# Minibinder mutations against a quercetin 2,3-dioxygenase cupin protein

The target is the quercetin 2,3-dioxygenase C-terminal cupin domain-containing protein from Sphingobacteriaceae.

Target sequence: MEEKHNNATRQRPDGARPLDAGIIPINIPKYIDQIKQEEAYGKNGKNAITVFKSEQVTITLIALKEGETIRPGSEEGEAIMSLQLIDGSLSFESMGNSIELKKGELLTLHQLLSFKAKAINDCICLLTMVK

Starting binder: GTEKELLKFELAKEFKKNPEVKKIFQEAEKKGGKVSKKNEKKLKKEFLDFVKKEAPSIEQDDAEFIFMFFLN

All structures and binding outcomes here are computer predictions, not measurements.

## Asn18Gln and Phe47Tyr

What do Asn18Gln in the binder's first helix and Phe47Tyr in its second do?

Result: Predicted binding is stronger, and this variant becomes the running best. Neither position steadily touches the target before or after, so the effect may be indirect. Elsewhere, binder Val35, Glu40 and Ser57 gain hydrogen bonds.

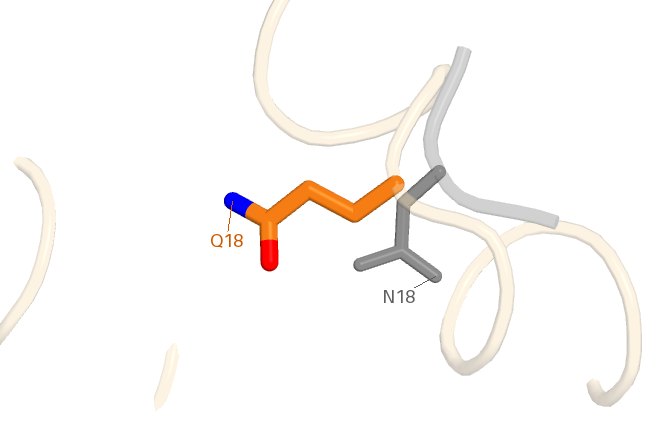
Asn18Gln, with no target residue near enough to draw; close-ups show old side chains in gray, new ones in orange and target residues in blue. Throughout, dashed lines are the polar contacts of just the one model drawn; the text goes by what most predictions agree on, which may be fewer bonds.

## Phe65Tyr and Phe70Ile

How does the third helix take Phe65Tyr and Phe70Ile?

Result: They are expected to reduce affinity sharply, leaving no reliable pose. In the running best, Phe65 rests on target Ala48, Thr60, Ile62 and Leu127, and Phe70 on Lys46, Leu64 and Ile70. These largely nonpolar patches may suit neither an added hydroxyl nor a smaller side chain.

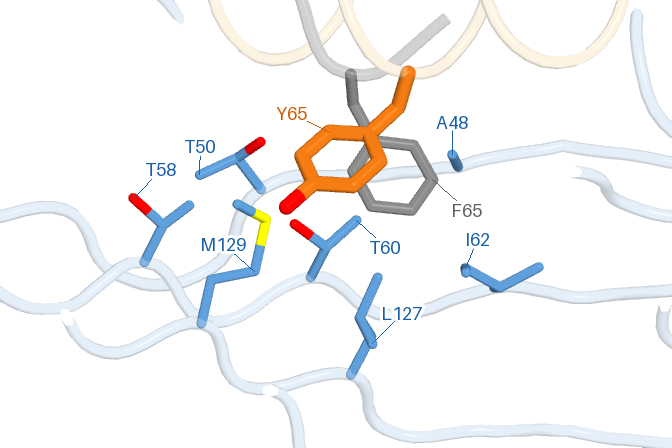
Phe65Tyr beside target Ala48, Thr60, Ile62 and Leu127.

## Leu7Arg and Lys8Arg

What happens with Leu7Arg and Lys8Arg in the first helix?

Result: The variant is a poorer predicted binder. Arg8 keeps lysine's hydrogen bonds to target Asn47 and Ala48, but Arg7 loses leucine's packing against Glu39 and Lys43, and the binder shifts. That lost packing may contribute.

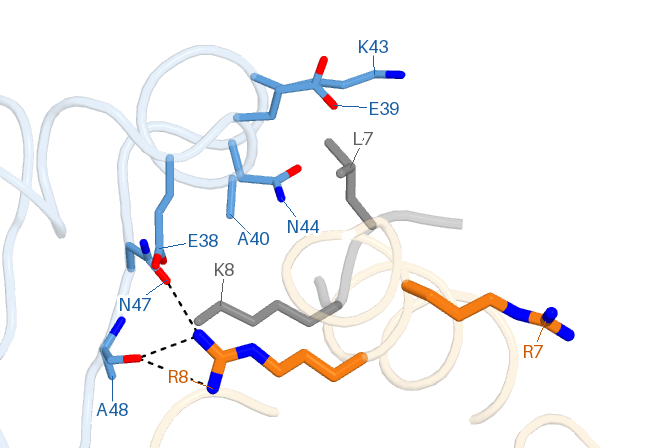
Leu7Arg and Lys8Arg near target Glu39, Lys43, Asn47 and Ala48.

## Glu59Asp and Asp61Lys

What follows from Glu59Asp in a loop and Asp61Lys in the third helix?

Result: Predicted binding is far weaker, with no dependable pose. Glu59 normally forms salt bridges with target Arg12 and Arg17, and Asp61 with Lys53. Shortening one acid may break its reach, while reversing the other's charge probably brings repulsion.

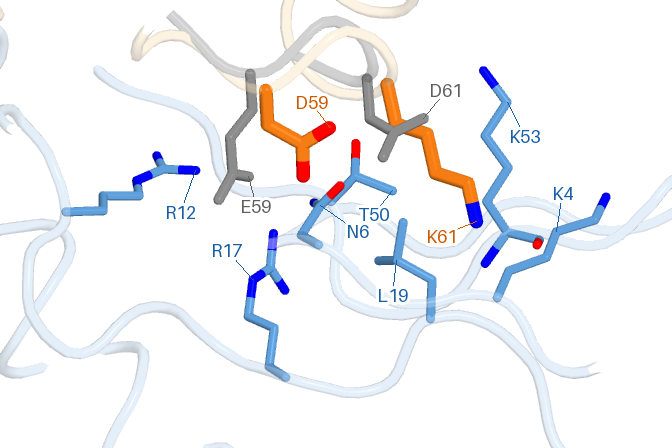
Glu59Asp and Asp61Lys, laid onto the earlier pose, near target Arg12, Arg17 and Lys53.

## Glu5Ser, Val35Phe and Phe69Tyr

How do Glu5Ser, Val35Phe and Phe69Tyr fare together?

Result: Predicted binding is about the same, so the running best stays. The pose shifts, and Ser5 trades a salt bridge with target Arg10 for hydrogen bonds to the backbone of Glu39 and Ala40. Phe35 packs against target Arg71. Tyr69 bonds to target Gln111 but loses packing on Ile70, Phe115 and Leu127. Gains and losses may cancel.

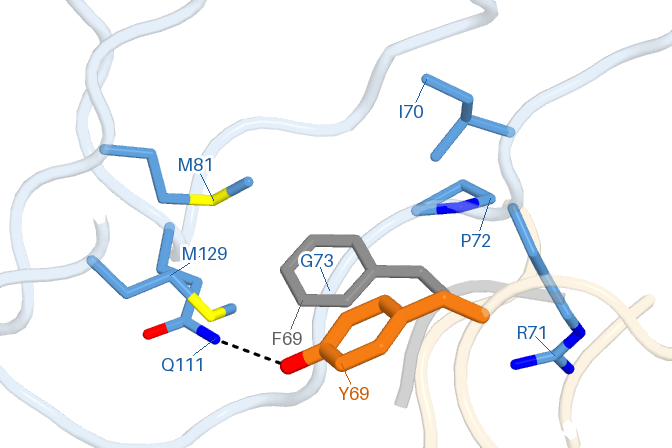
Phe69Tyr among target Ile70, Pro72, Gln111 and Met129.

## Phe9Ile, Ile66Thr and Asn72His

What comes of combining Phe9Ile, Ile66Thr and Asn72His?

Result: They are expected to hurt badly, and no convincing pose emerges. Phe9 normally lies against target Ala40, Asn44, Lys46 and Asn47, and Asn72 against Gly73. Ile66 has no steady target contact but might support the binder's fold. The mutations' effects cannot be separated here.

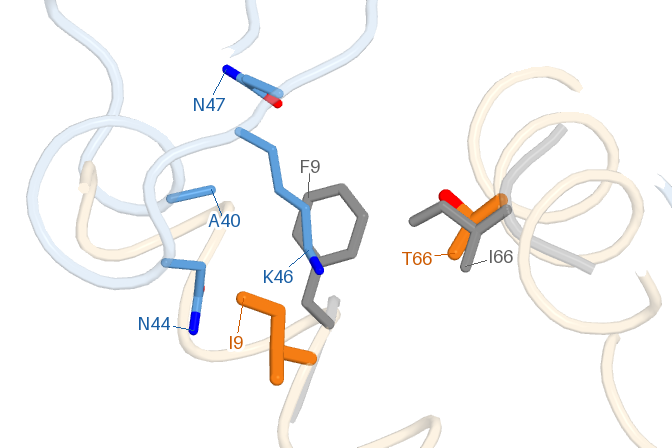
Phe9Ile and Ile66Thr, laid onto the earlier pose, with target Ala40, Asn44, Lys46 and Asn47.

## Glu40His, Met68Val and Phe69Gln

What is the effect of Glu40His, Met68Val and Phe69Gln?

Result: The variant is a much poorer predicted binder, and its placement is uncertain. In the running best, Glu40 hydrogen-bonds to target Ser74 and Met68's backbone to Gly73, while Phe69 packs against Ile70, Phe115, Leu127 and Met129. Polar glutamine probably suits that greasy surface poorly, though any of the three could matter.

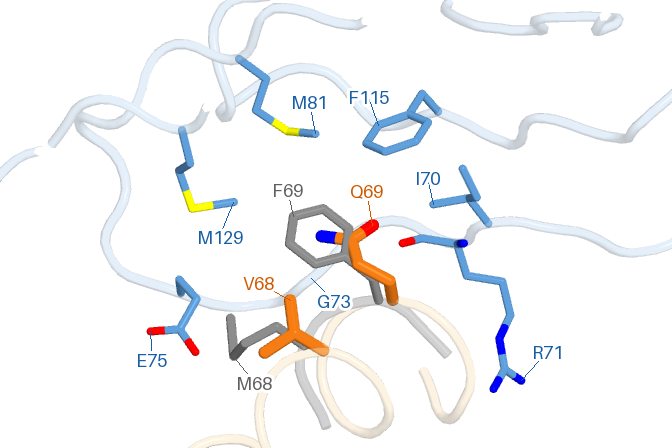
Met68Val and Phe69Gln near target Ile70, Gly73, Phe115 and Met129.

## Phe9His, Val35Leu and Ser36Tyr

Where do Phe9His and the loop mutations Val35Leu and Ser36Tyr lead?

Result: Predicted binding is much weaker, without a trustworthy pose. Histidine may not reproduce Phe9's packing in this arrangement. Alternatively, larger side chains may crowd the loop where Val35 and Ser36 meet target Ser74.

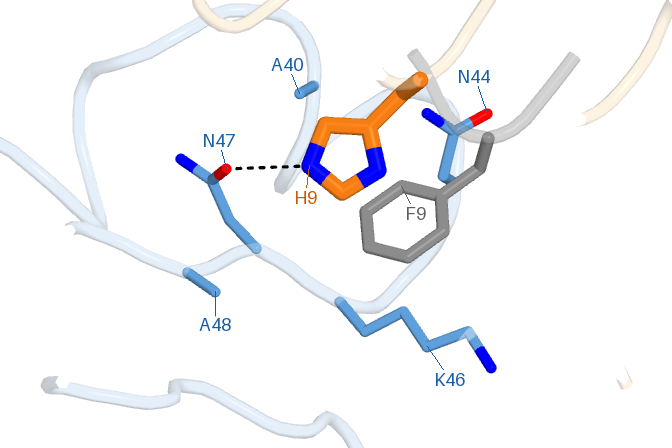
Phe9His beside target Ala40, Asn44, Lys46 and Asn47.

## Gln60Leu and Phe69Ile

How does the binder respond to Gln60Leu and Phe69Ile?

Result: The pair is expected to enhance affinity and is carried forward. Ile69 keeps the backbone hydrogen bond with target Arg71, but its packing shrinks to Ile70 alone. Position 60 has no steady target contact either way, so these local contacts do not explain the gain.

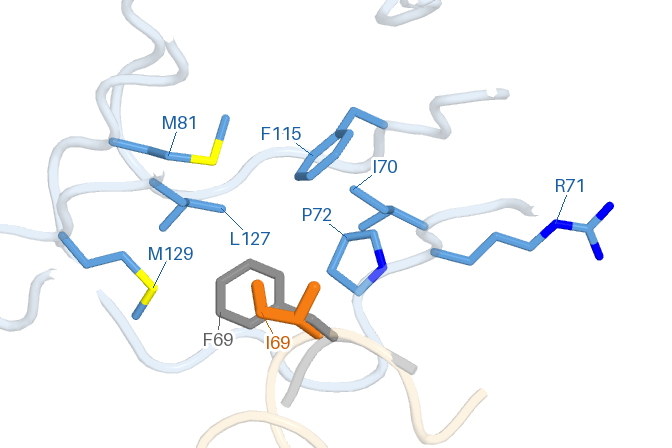
Phe69Ile among target Ile70, Arg71, Phe115 and Met129.

## Lys4Glu, Glu14Tyr and Ile69Phe

What about Lys4Glu and Glu14Tyr with the reversion Ile69Phe?

Result: This better predicted binder becomes the running best. Phe69 spreads across target Ile70, Pro72, Met81, Leu127 and Met129, plausibly filling the site more fully. Glu4 gains a backbone hydrogen bond to target Arg10, while position 14 stays off the interface. No mutation can be credited alone.

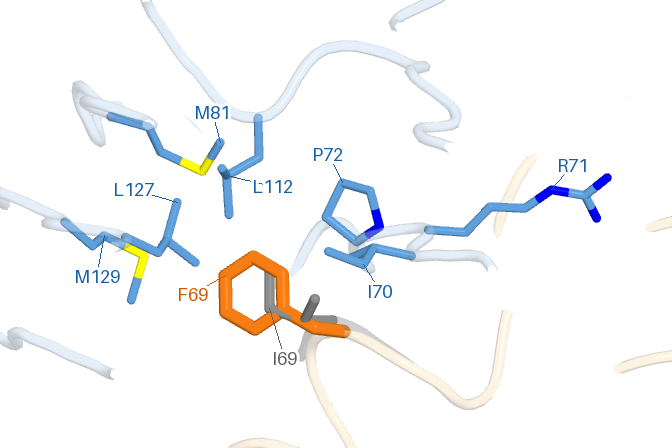
Ile69Phe against target Ile70, Pro72, Met81, Leu127 and Met129.

## Glu10His and Lys34Glu

What changes with Glu10His and the loop mutation Lys34Glu?

Result: They are expected to reduce affinity greatly. His10 loses the hydrogen bond to target Asn44, and the pose moves. Lys34 bonds to the backbone of target Pro72 and Gly73, whereas Glu34 only grazes that region, perhaps because a carboxylate cannot donate hydrogen bonds to carbonyls.

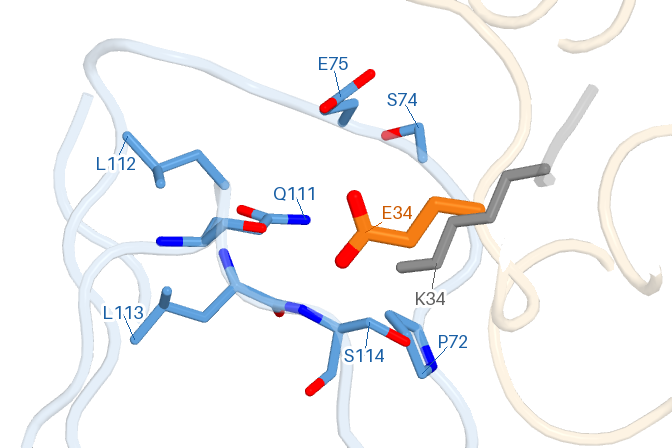
Lys34Glu near target Pro72, Ser74, Gln111 and Ser114.

## Gly1Gln and Asn72His

What do Gly1Gln and Asn72His do at the binder's ends?

Result: Predicted binding is essentially unchanged, and neither is kept. Position 1 stays clear of the target, while His72 swaps packing on target Arg71 for Pro72 and Gly73. This tolerance suggests that Phe9Ile or Ile66Thr drove the earlier loss involving His72.

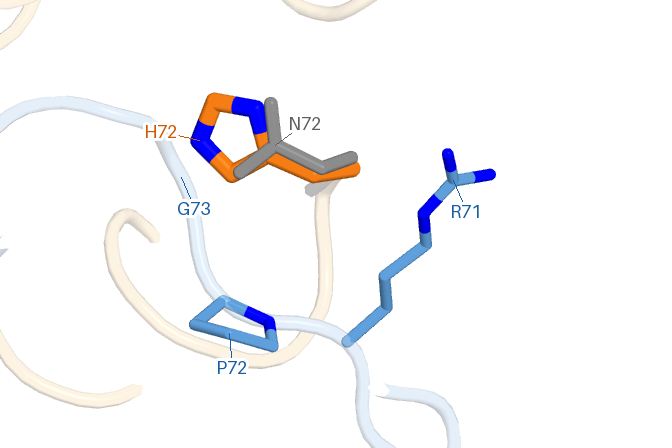
Asn72His beside target Arg71, Pro72 and Gly73.

## Asp61Thr and Glu64Tyr

How do Asp61Thr and Glu64Tyr play out in the third helix?

Result: Predicted binding is far weaker. Both salt bridges to target Lys53 disappear, and the binder shifts. Thr61 still packs on target Thr50 and Lys53, but Tyr64 makes no lasting contact. Neutral side chains apparently cannot replace this pair of acids.

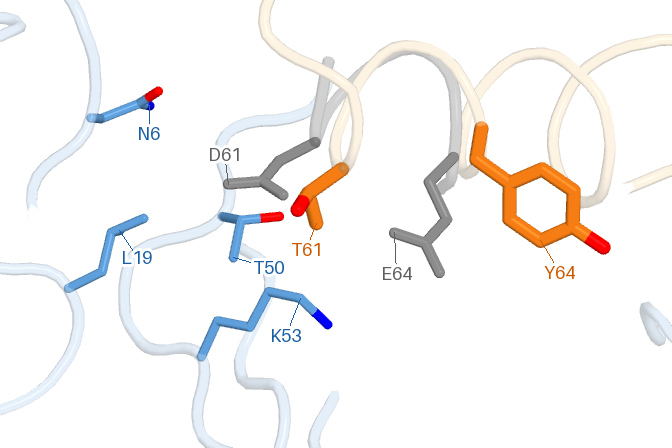
Asp61Thr and Glu64Tyr near target Thr50 and Lys53.

## Glu10Lys, Glu59Phe and Phe70Leu

What do Glu10Lys, Glu59Phe and Phe70Leu bring?

Result: They are expected to hurt considerably. In a shifted pose, Lys10 loses the bond to target Asn44, and Phe59 cannot form the salt bridges to Arg12 and Arg17. Leu70 stays by target Lys46 but leaves Leu64 and Ile70. Lost charge pairing and lost nonpolar packing could both contribute.

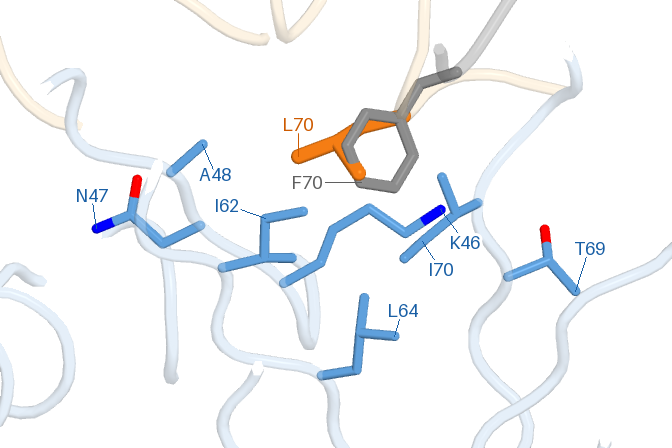
Phe70Leu near target Lys46, Asn47, Leu64 and Ile70.

## Asp62Glu and Met68Leu

How do the conservative mutations Asp62Glu and Met68Leu fare?

Result: The variant is a far poorer predicted binder. Glu62 keeps the salt bridge to target Arg12 and even adds contacts with Ile49 and Thr50. Leu68, however, loses the backbone bond with target Gly73 and only brushes Met129. Binder Lys34 and Glu40 also lose contacts along that target loop, so loosening there may be responsible.

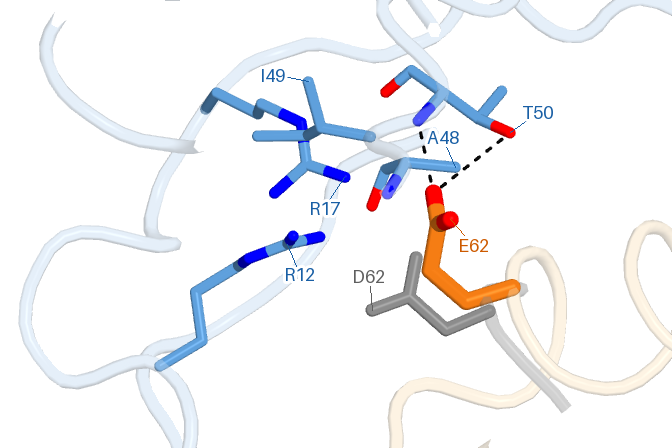
Asp62Glu beside target Arg12, Ile49 and Thr50.

## Pro19Asp, Asn39Arg and Asn72His

What happens when Pro19Asp and Asn39Arg accompany Asn72His?

Result: The trio is expected to help and becomes the running best. His72 again packs on target Pro72 and Gly73, while positions 19 and 39 make no steady target contact. The first helix changes partners, with Glu3, Leu6 and Leu7 now engaging target Arg10. Since His72 made little difference earlier, the other mutations may act indirectly, perhaps by reshaping that helix.

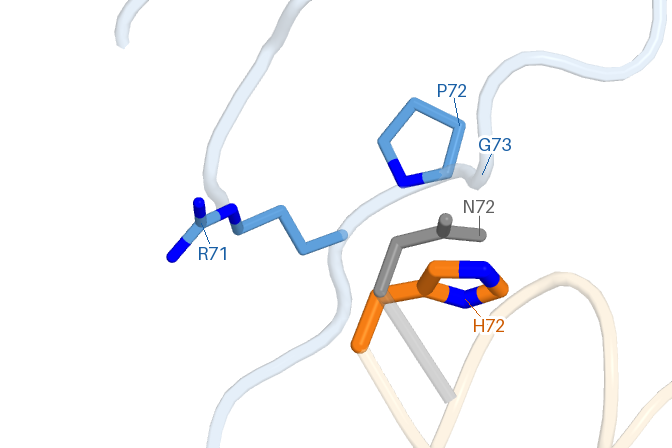
Asn72His with target Arg71, Pro72 and Gly73.

## Phe9Ile, Lys42Glu and Met68Lys

What is the outcome of Phe9Ile, Lys42Glu and Met68Lys?

Result: Predicted binding holds about level, and the running best stays. Positions 9 and 42 lack steady target contacts, so Phe9 apparently matters little in this arrangement. Lys68 loses packing on target Met129 and approaches the like-charged Lys131, yet keeps the Gly73 backbone bond, which may be the more important contact.

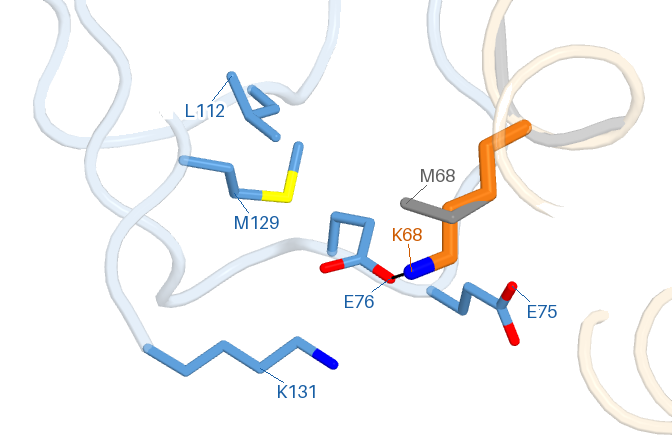
Met68Lys near target Glu75, Met129 and Lys131.

## The overall best

The best design carries Lys4Glu, Glu14Tyr, Asn18Gln, Pro19Asp, Asn39Arg, Gln60Leu and Asn72His. Its predicted binding is far stronger than the starting binder's, with a confidently modelled interface.

Final binder: GTEEELLKFELAKYFKKQDEVKKIFQEAEKKGGKVSKKREKKLKKEYLDFVKKEAPSIELDDAEFIFMFFLH

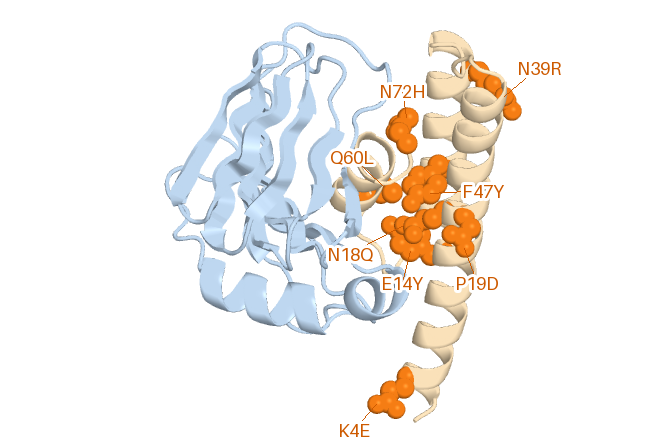
The final complex, with the target pale blue, the binder pale orange and side chains that differ from the start as orange spheres.

## What this target wants

The predictions favor a nonpolar third-helix face bordered by acids. Binder Phe65 covers target Ile62 and Leu127, Phe69 meets Phe115 and Met129, and Phe70 reaches Ile62 and Ile70. Position 69 also accepts isoleucine or tyrosine in the combinations tried. Binder Glu59 and Asp62 pair with target Arg12, Glu59 also with Arg17, and Asp61 and Glu64 with Lys53.

They also favor holding the target loop from Arg71 to Ser74 through the backbone of binder positions 68 and 69 and through Glu40. The first helix is more adaptable, ending with Glu3 and Glu10 paired to target Arg10, and Leu11 and Phe15 against Glu39.

Although mutations were always tested in groups, the predictions argue against removing or reversing the acids at binder positions 59, 61 and 64, shrinking Phe70, adding polarity at Phe65, or placing valine or leucine at 68.